Tuning an antibody Fv against a PIN family toxin

The most distinctive residue at this site is a tyrosine on a loop of the target, a putative PIN family toxin-antitoxin system toxin component from Kosmotogaceae. Beside that loop lie helices bearing a mostly hydrophobic patch. All structures and binding effects here are computed estimates, and only experiments could confirm them.

Target sequence: MRIVLDTNVLVSALINPYGKPAAVLNAILSRFVVPCYDARIIDEYERVLRRPRFQFSNDDIRSLLDFFLREGSFGSPEPVSIKLPDLSDLPFVEVARASGAPIVTGNAKHFPENLARVMSPAMLVDVIHKRY

Starting Fv: VH: QVQLTESGPGLVAPSQSLSITCTVSGFSRTDLHLHWVRQPPGKGLEWLVVIAFDIIRHYNSALKSRLSISKDNSKSQVFLKMNSLQTDDTAMYYCARDNVMDYWGQGTTLTVSS VL: DIELTQSPATLSVTPGDSVSLSCRASQSIDNRLHWYQQKSHESPRLLIKYASTLVSGIPSRFSGSGSGTDFTLSINSVETEDFGMYFCQQQGTARPTFGGGTKLEIK

Predicted starting complex, target first:
Amino acid sequence: MRIVLDTNVLVSALINPYGKPAAVLNAILSRFVVPCYDARIIDEYERVLRRPRFQFSNDDIRSLLDFFLREGSFGSPEPVSIKLPDLSDLPFVEVARASGAPIVTGNAKHFPENLARVMSPAMLVDVIHKRY
Amino acid sequence: QVQLTESGPGLVAPSQSLSITCTVSGFSRTDLHLHWVRQPPGKGLEWLVVIAFDIIRHYNSALKSRLSISKDNSKSQVFLKMNSLQTDDTAMYYCARDNVMDYWGQGTTLTVSS
Amino acid sequence: DIELTQSPATLSVTPGDSVSLSCRASQSIDNRLHWYQQKSHESPRLLIKYASTLVSGIPSRFSGSGSGTDFTLSINSVETEDFGMYFCQQQGTARPTFGGGTKLEIK
């Protein structure tokens, strides 16, 4: 199953590895779920994860992103000519449209449903449990 | 079935460094966390560190400067290192596995004494 | 870090009594609270996960309740094998903490 992972879900998984966001990351690392991305998305993951307030080690961040680059799916983005509530969300919408994969986010209001499918972390965990 | 076995030096002098090994067999495919927890004689449990997702490390904030955790996946081993040992580091040291720490080893005793 | 306060520190009871053990968190942890039993010379044993979910193989006389900051472990009709230490543990953040424990002892 392929997804586009919102940066906030990735951050939430690492900040608290015991919740639903963390279960999504575990499914990715166990190869039940394939993350779709482009260079802009990976750059955003790295920039956000390196923020000093999170105190993640650079080696740990690099290992995680290397996994995404190695085991995930690089998408060719499909351009979207619309206004979004937050323009930093544009890469996620474009990759989701190009790949056909849902965006996994805890903040569905940031992503117009007419442009891409949206799932919460909890919804994805339920789908994974039913399949496996 | 998950099985965890701790091994360590038993007795160490103050100011020295500790290295304790957790050997792991079995696992849940949905849980990738390994914890270290200690218990001083006659006292409660103190969480020390987790390696989460086999990648990301979180540390007890009071002990962070003295702790490190590493792994050797080829031997299914996780290592706890603690520097600058003092007598109050004397405790039973456990490794525990998975999200909710539902699998525990038998523990290994560390005594820090001159 | 999240502090857990367990009370009482010691609970002296006769087998057959029903008891409740309290655990209070310094901030909301939703349902991310687990209960462990530790008998003398043994490793901790998980009893209850996520405040109220009984772990497979644990007797049904054990139950858990609460959410947010206030949590309770209940033992209906204590048996002699239940005497020992009980710890609560939170996973509301990346750094779990344990409560100080409640000793359940024979009266």

Numbering runs sequentially along each chain rather than by an antibody scheme. Binder residues are marked VH or VL, and the starting Fv was the first parent sequence.

At the outset, target Y18 was surrounded by VH H33, H35 and N99 and VL Q91 and P96. In CDR-H2, VH F53 lay against target L14, P17, A22, L25, N26 and L29, while VH R57 formed a salt bridge with target D60.

Round 1 tried VH T30N, and the modelled interface was essentially unchanged. This CDR-H1 threonine had only grazed target N26, whereas the asparagine gained a backbone hydrogen bond to it. That brought no evident benefit, and the parent sequence stayed.

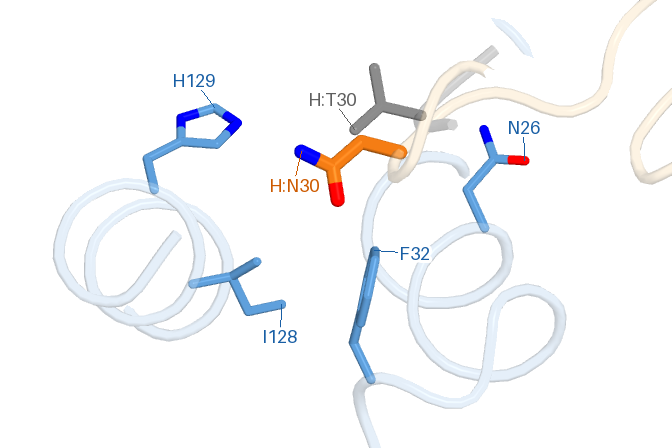
VH T30N near target N26 and F32, with the old side chain gray, the new one orange and target residues blue. In every panel, a dashed line is a polar contact in that particular model; the text counts only contacts that most of the models share.

In round 2, VH V50S + VH F53Y left the modelled interaction about as strong as before. Serine, like valine, just brushed target Y18. The tyrosine kept the phenylalanine's contacts and added target A13, hydrogen bonding to its backbone. Elsewhere, VL R32 gained a hydrogen bond to the backbone of target Y18, but the bonds from VH H58 to target L14 and VL A94 to target Y18 disappeared. Gains and losses may have cancelled, and neither mutation was kept.

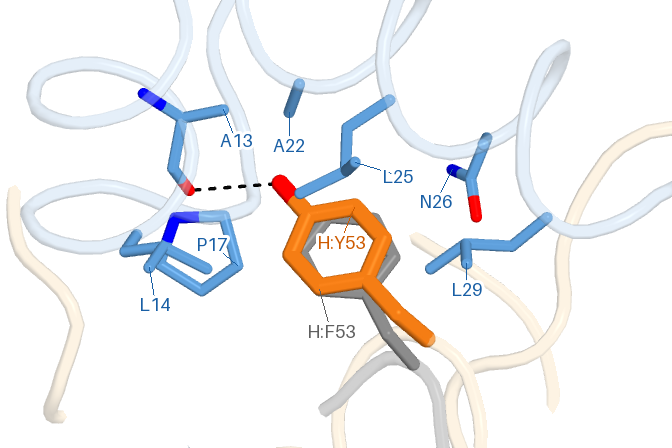
VH F53Y among target A13, L14, P17, A22, L25, N26 and L29.

Round 3 brought VH D98S + VL G92A, and the modelled interface improved. VH 98, in CDR-H3, had no stable target contact as either residue. VL 92, in CDR-L3, kept its backbone hydrogen bond to target N16, and VL R32 picked up one to the backbone of target Y18. Alanine may have steadied its loop, or removing a charge may have helped, but the effects were not separated. Both mutations entered the parent sequence.

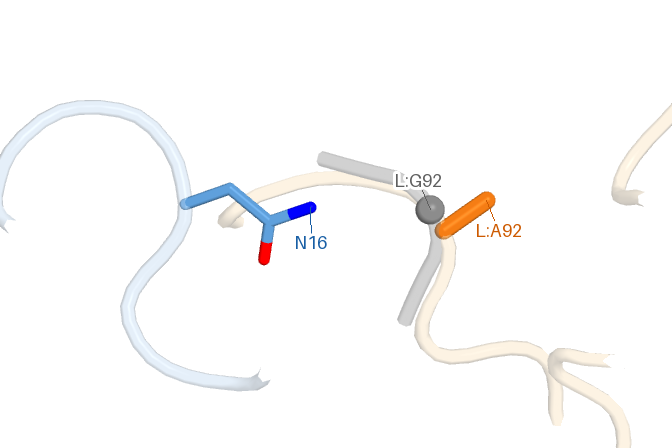
VL G92A beside target N16.

With VH I56P in round 4, the modelled interface deteriorated sharply. The isoleucine had rested against target L14 and D60, and the variant could not be placed reliably on the target. Proline restricts the backbone and lacks an amide hydrogen, so it plausibly distorted CDR-H2 right beside the salt-bridging VH R57. It was discarded.

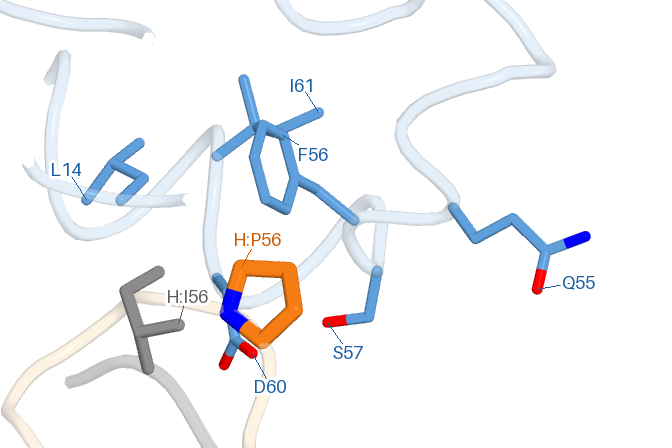
VH I56P laid onto the earlier design's pose, near target L14, F56, D60 and I61.

Round 5 combined VH R29Y + VH N99T, with no appreciable change in predicted binding. The arginine had no persistent contact in this parent sequence, while the tyrosine made a backbone hydrogen bond to target S30. Threonine met target Y18 as asparagine had. A backbone hydrogen bond to target N26 shifted from VH T30 to VH L32, suggesting mostly a rearrangement of CDR-H1. The pair was not carried forward.

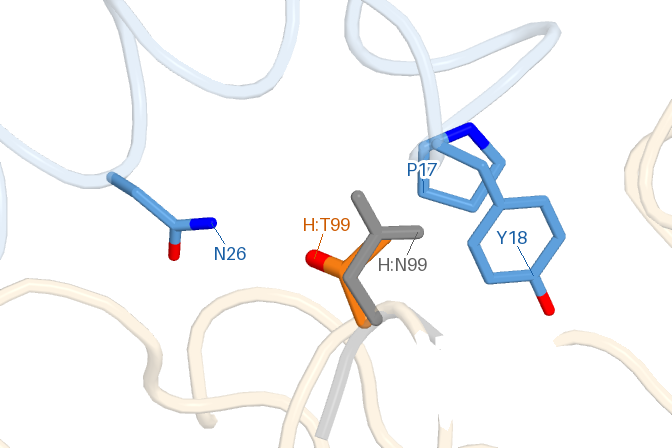
VH N99T with target P17, Y18 and N26.

VH V50A, in round 6, was expected to be a weaker binder. Valine's light touch on target Y18 vanished, as did the backbone hydrogen bond from VL A94 to that residue. Valine may help shape the pocket around the ring, although the earlier serine was tolerated alongside VH F53Y, so size alone is an uncertain explanation. Valine stayed.

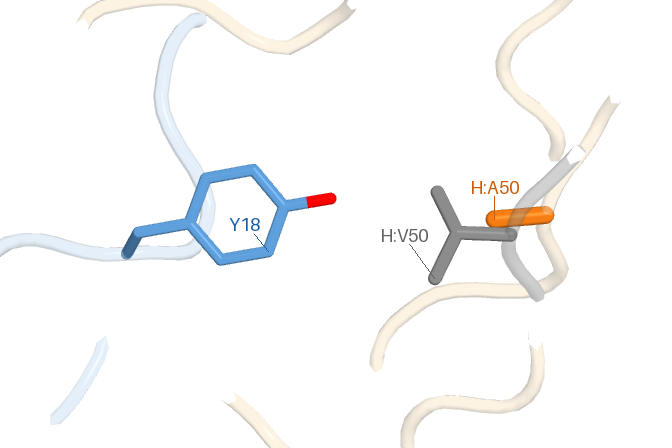
VH V50A next to target Y18.

Round 7 tested VH N99F + VL P96L, and the modelled interaction got much weaker. Both original residues had lined the space around target Y18, and the variant had no trustworthy bound arrangement. Larger side chains may have crowded the tyrosine, or losing proline may have reshaped CDR-L3. Neither mutation could be blamed individually, and both were dropped.

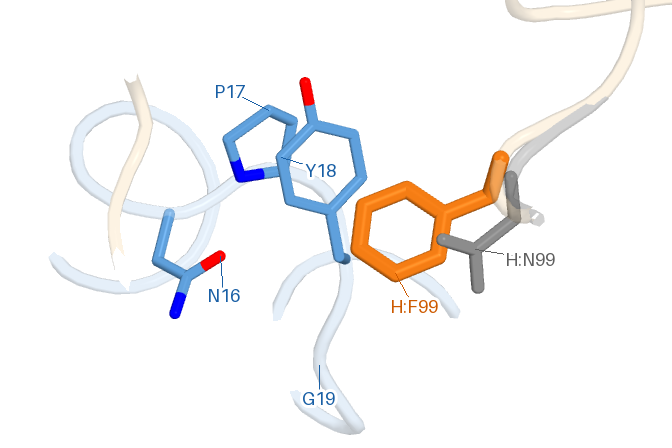
VH N99F laid onto the earlier design's pose, beside target N16, P17, Y18 and G19.

In round 8, VH H58Y made the modelled interaction stronger. Like histidine, tyrosine hydrogen bonded to the backbone of target L14 and lay against target P17. Nearby, VH I55 reached target S63 and VL A94 reached target P17, while a few other contacts faded. The contacts do not settle the cause, but the longer side chain may have made the same bond with better geometry. It joined the parent sequence.

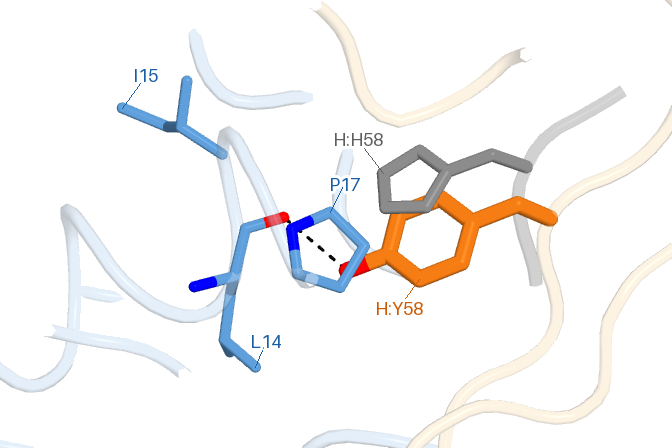
VH H58Y with target L14, I15 and P17.

Round 9 introduced VH F53L, giving what was expected to be a far weaker binder. Phenylalanine had spanned the helical patch, but leucine retained only target L25 and N26, losing L14, P17, A22 and L29. Hydrophobicity alone was apparently insufficient on a surface that suits a broad, flat ring. Phenylalanine was retained.

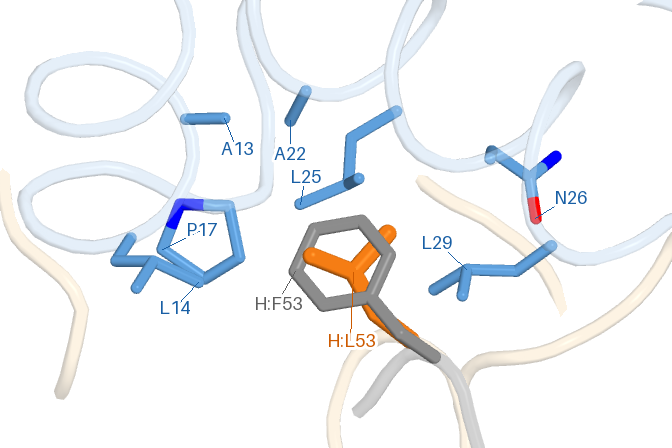
VH F53L facing target A13, L14, P17, A22, L25, N26 and L29.

The mutation in round 10 was VH Y58F, and the modelled interface deteriorated. Without the hydroxyl, the ring lost both its hydrogen bond to the target L14 backbone and its contact with target P17, touching target F56 instead. A new backbone hydrogen bond between VL A94 and target I15 did not compensate. Histidine and tyrosine can both donate a hydrogen bond, which probably anchors the ring here. Tyrosine remained.

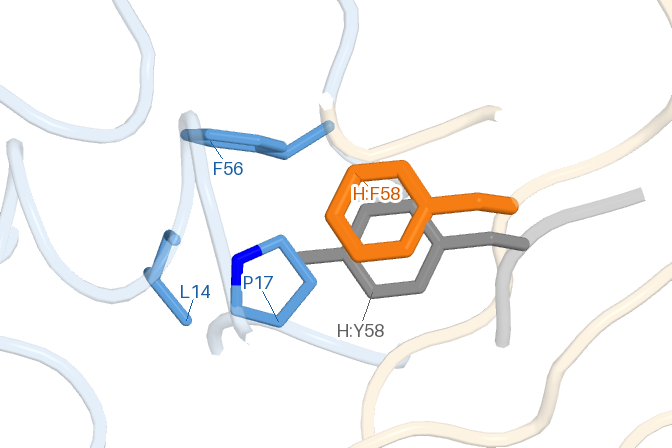
VH Y58F near target L14, P17 and F56.

For VL R32N in round 11, the modelled interaction held roughly level. The CDR-L1 arginine had only skimmed target N16, and the shorter asparagine made no lasting contact. VH Y58 also slipped off target P17. The arginine seemed to contribute little, though the parent sequence kept it.

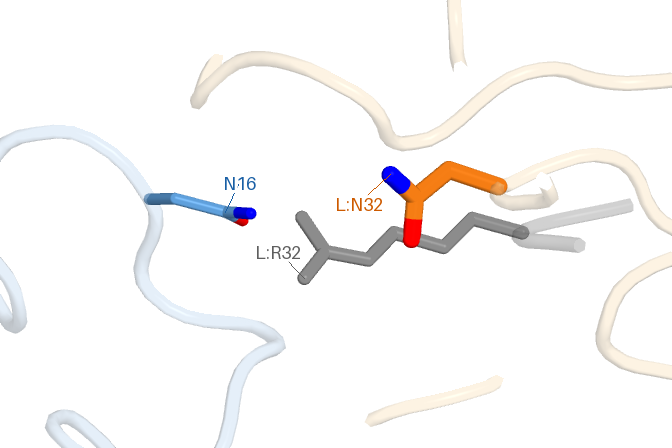
VL R32N near target N16.

Round 12 tried VH H33Y, and the modelled interface improved. Histidine had hydrogen bonded to the backbone of target P17 and touched target Y18. Tyrosine preserved both interactions, added packing against target P17 and N26, and hydrogen bonded to N26. Its extra reach probably helped by linking the target's loop to the adjoining helix, even though VH F53 lost target L29. The mutation was carried forward.

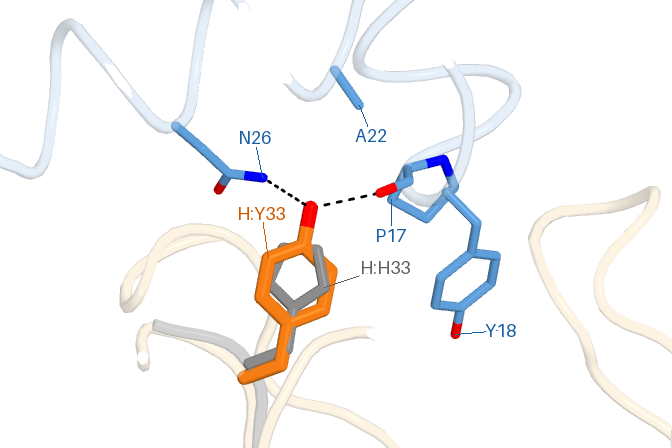
VH H33Y among target P17, Y18, A22 and N26.

After VH V50Y in round 13, the modelled interaction got markedly weaker. The ring pressed against target P17 and Y18, where valine had hardly reached Y18. However, VH Y33 lost its contact with target Y18, and VL A92 lost its hydrogen bond to target N16. The added bulk likely pushed the target loop away from its other partners, and the mutation was rejected.

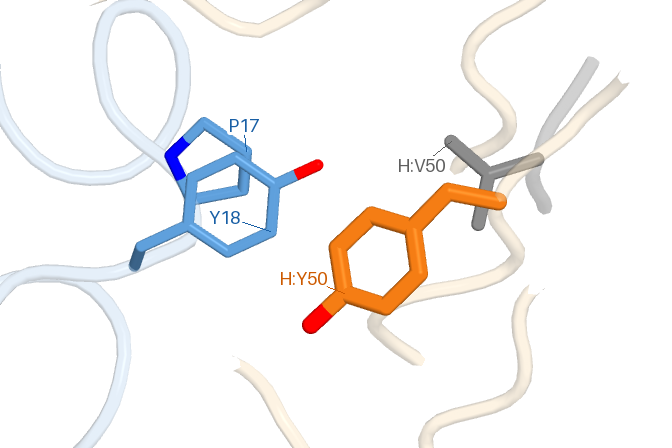
VH V50Y beside target P17 and Y18.

Round 14 tested VH I56F, which left predicted binding about where it was. The ring kept isoleucine's contacts with target L14 and D60 and extended to target F56, I61 and L64, while VL A94 lost its hydrogen bond to target Y18. There was evidently room for a ring, but the wider contact gave no net gain, so isoleucine stayed.

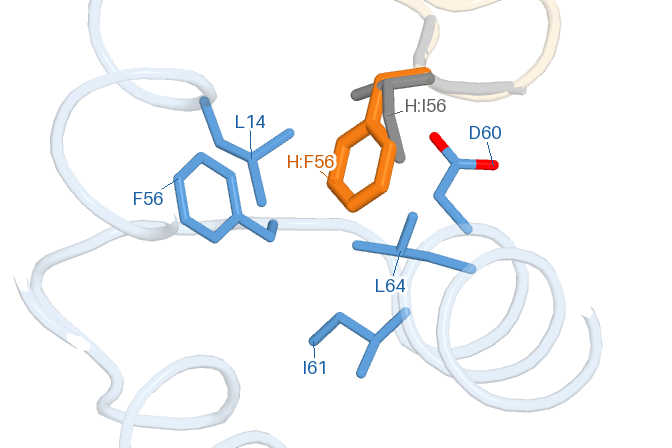
VH I56F among target L14, F56, D60, I61 and L64.

The best design was therefore the parent sequence from round 12, carrying VH H33Y + VH H58Y + VH D98S + VL G92A. It was expected to be a much stronger binder than the starting Fv, and its interface was modelled with confidence.

Final Fv: VH: QVQLTESGPGLVAPSQSLSITCTVSGFSRTDLYLHWVRQPPGKGLEWLVVIAFDIIRYYNSALKSRLSISKDNSKSQVFLKMNSLQTDDTAMYYCARSNVMDYWGQGTTLTVSS VL: DIELTQSPATLSVTPGDSVSLSCRASQSIDNRLHWYQQKSHESPRLLIKYASTLVSGIPSRFSGSGSGTDFTLSINSVETEDFGMYFCQQQATARPTFGGGTKLEIK

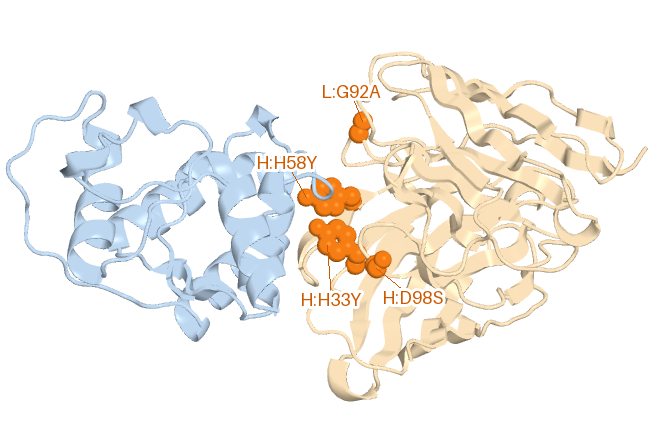
The whole final complex, with the target pale blue, the binder pale orange and side chains that differ from the start as orange spheres.

For this target, the predictions favor a snug enclosure for target Y18, built from VH Y33 and H35 and VL Q91 and P96, with a modest valine at VH 50. They favor a broad aromatic ring at VH 53 over the helical patch, and tyrosines at VH 33 and 58 that combine packing with hydrogen bonds to the target's P17 and L14 backbone, respectively. VH Y33 also engages target N26. Beyond these, the favored design has a hydrophobic side chain at VH 56, keeps the salt bridge from VH R57 to target D60, and carries VH S98 and VL A92 as a pair.

The predictions argue against tyrosine or alanine at VH 50, leucine at VH 53, proline at VH 56, phenylalanine at VH 58, and VH N99F + VL P96L together. Changes at VH 29, VH 30 and VL 32 offered little, and extra contacts alone did not ensure a better modelled interface.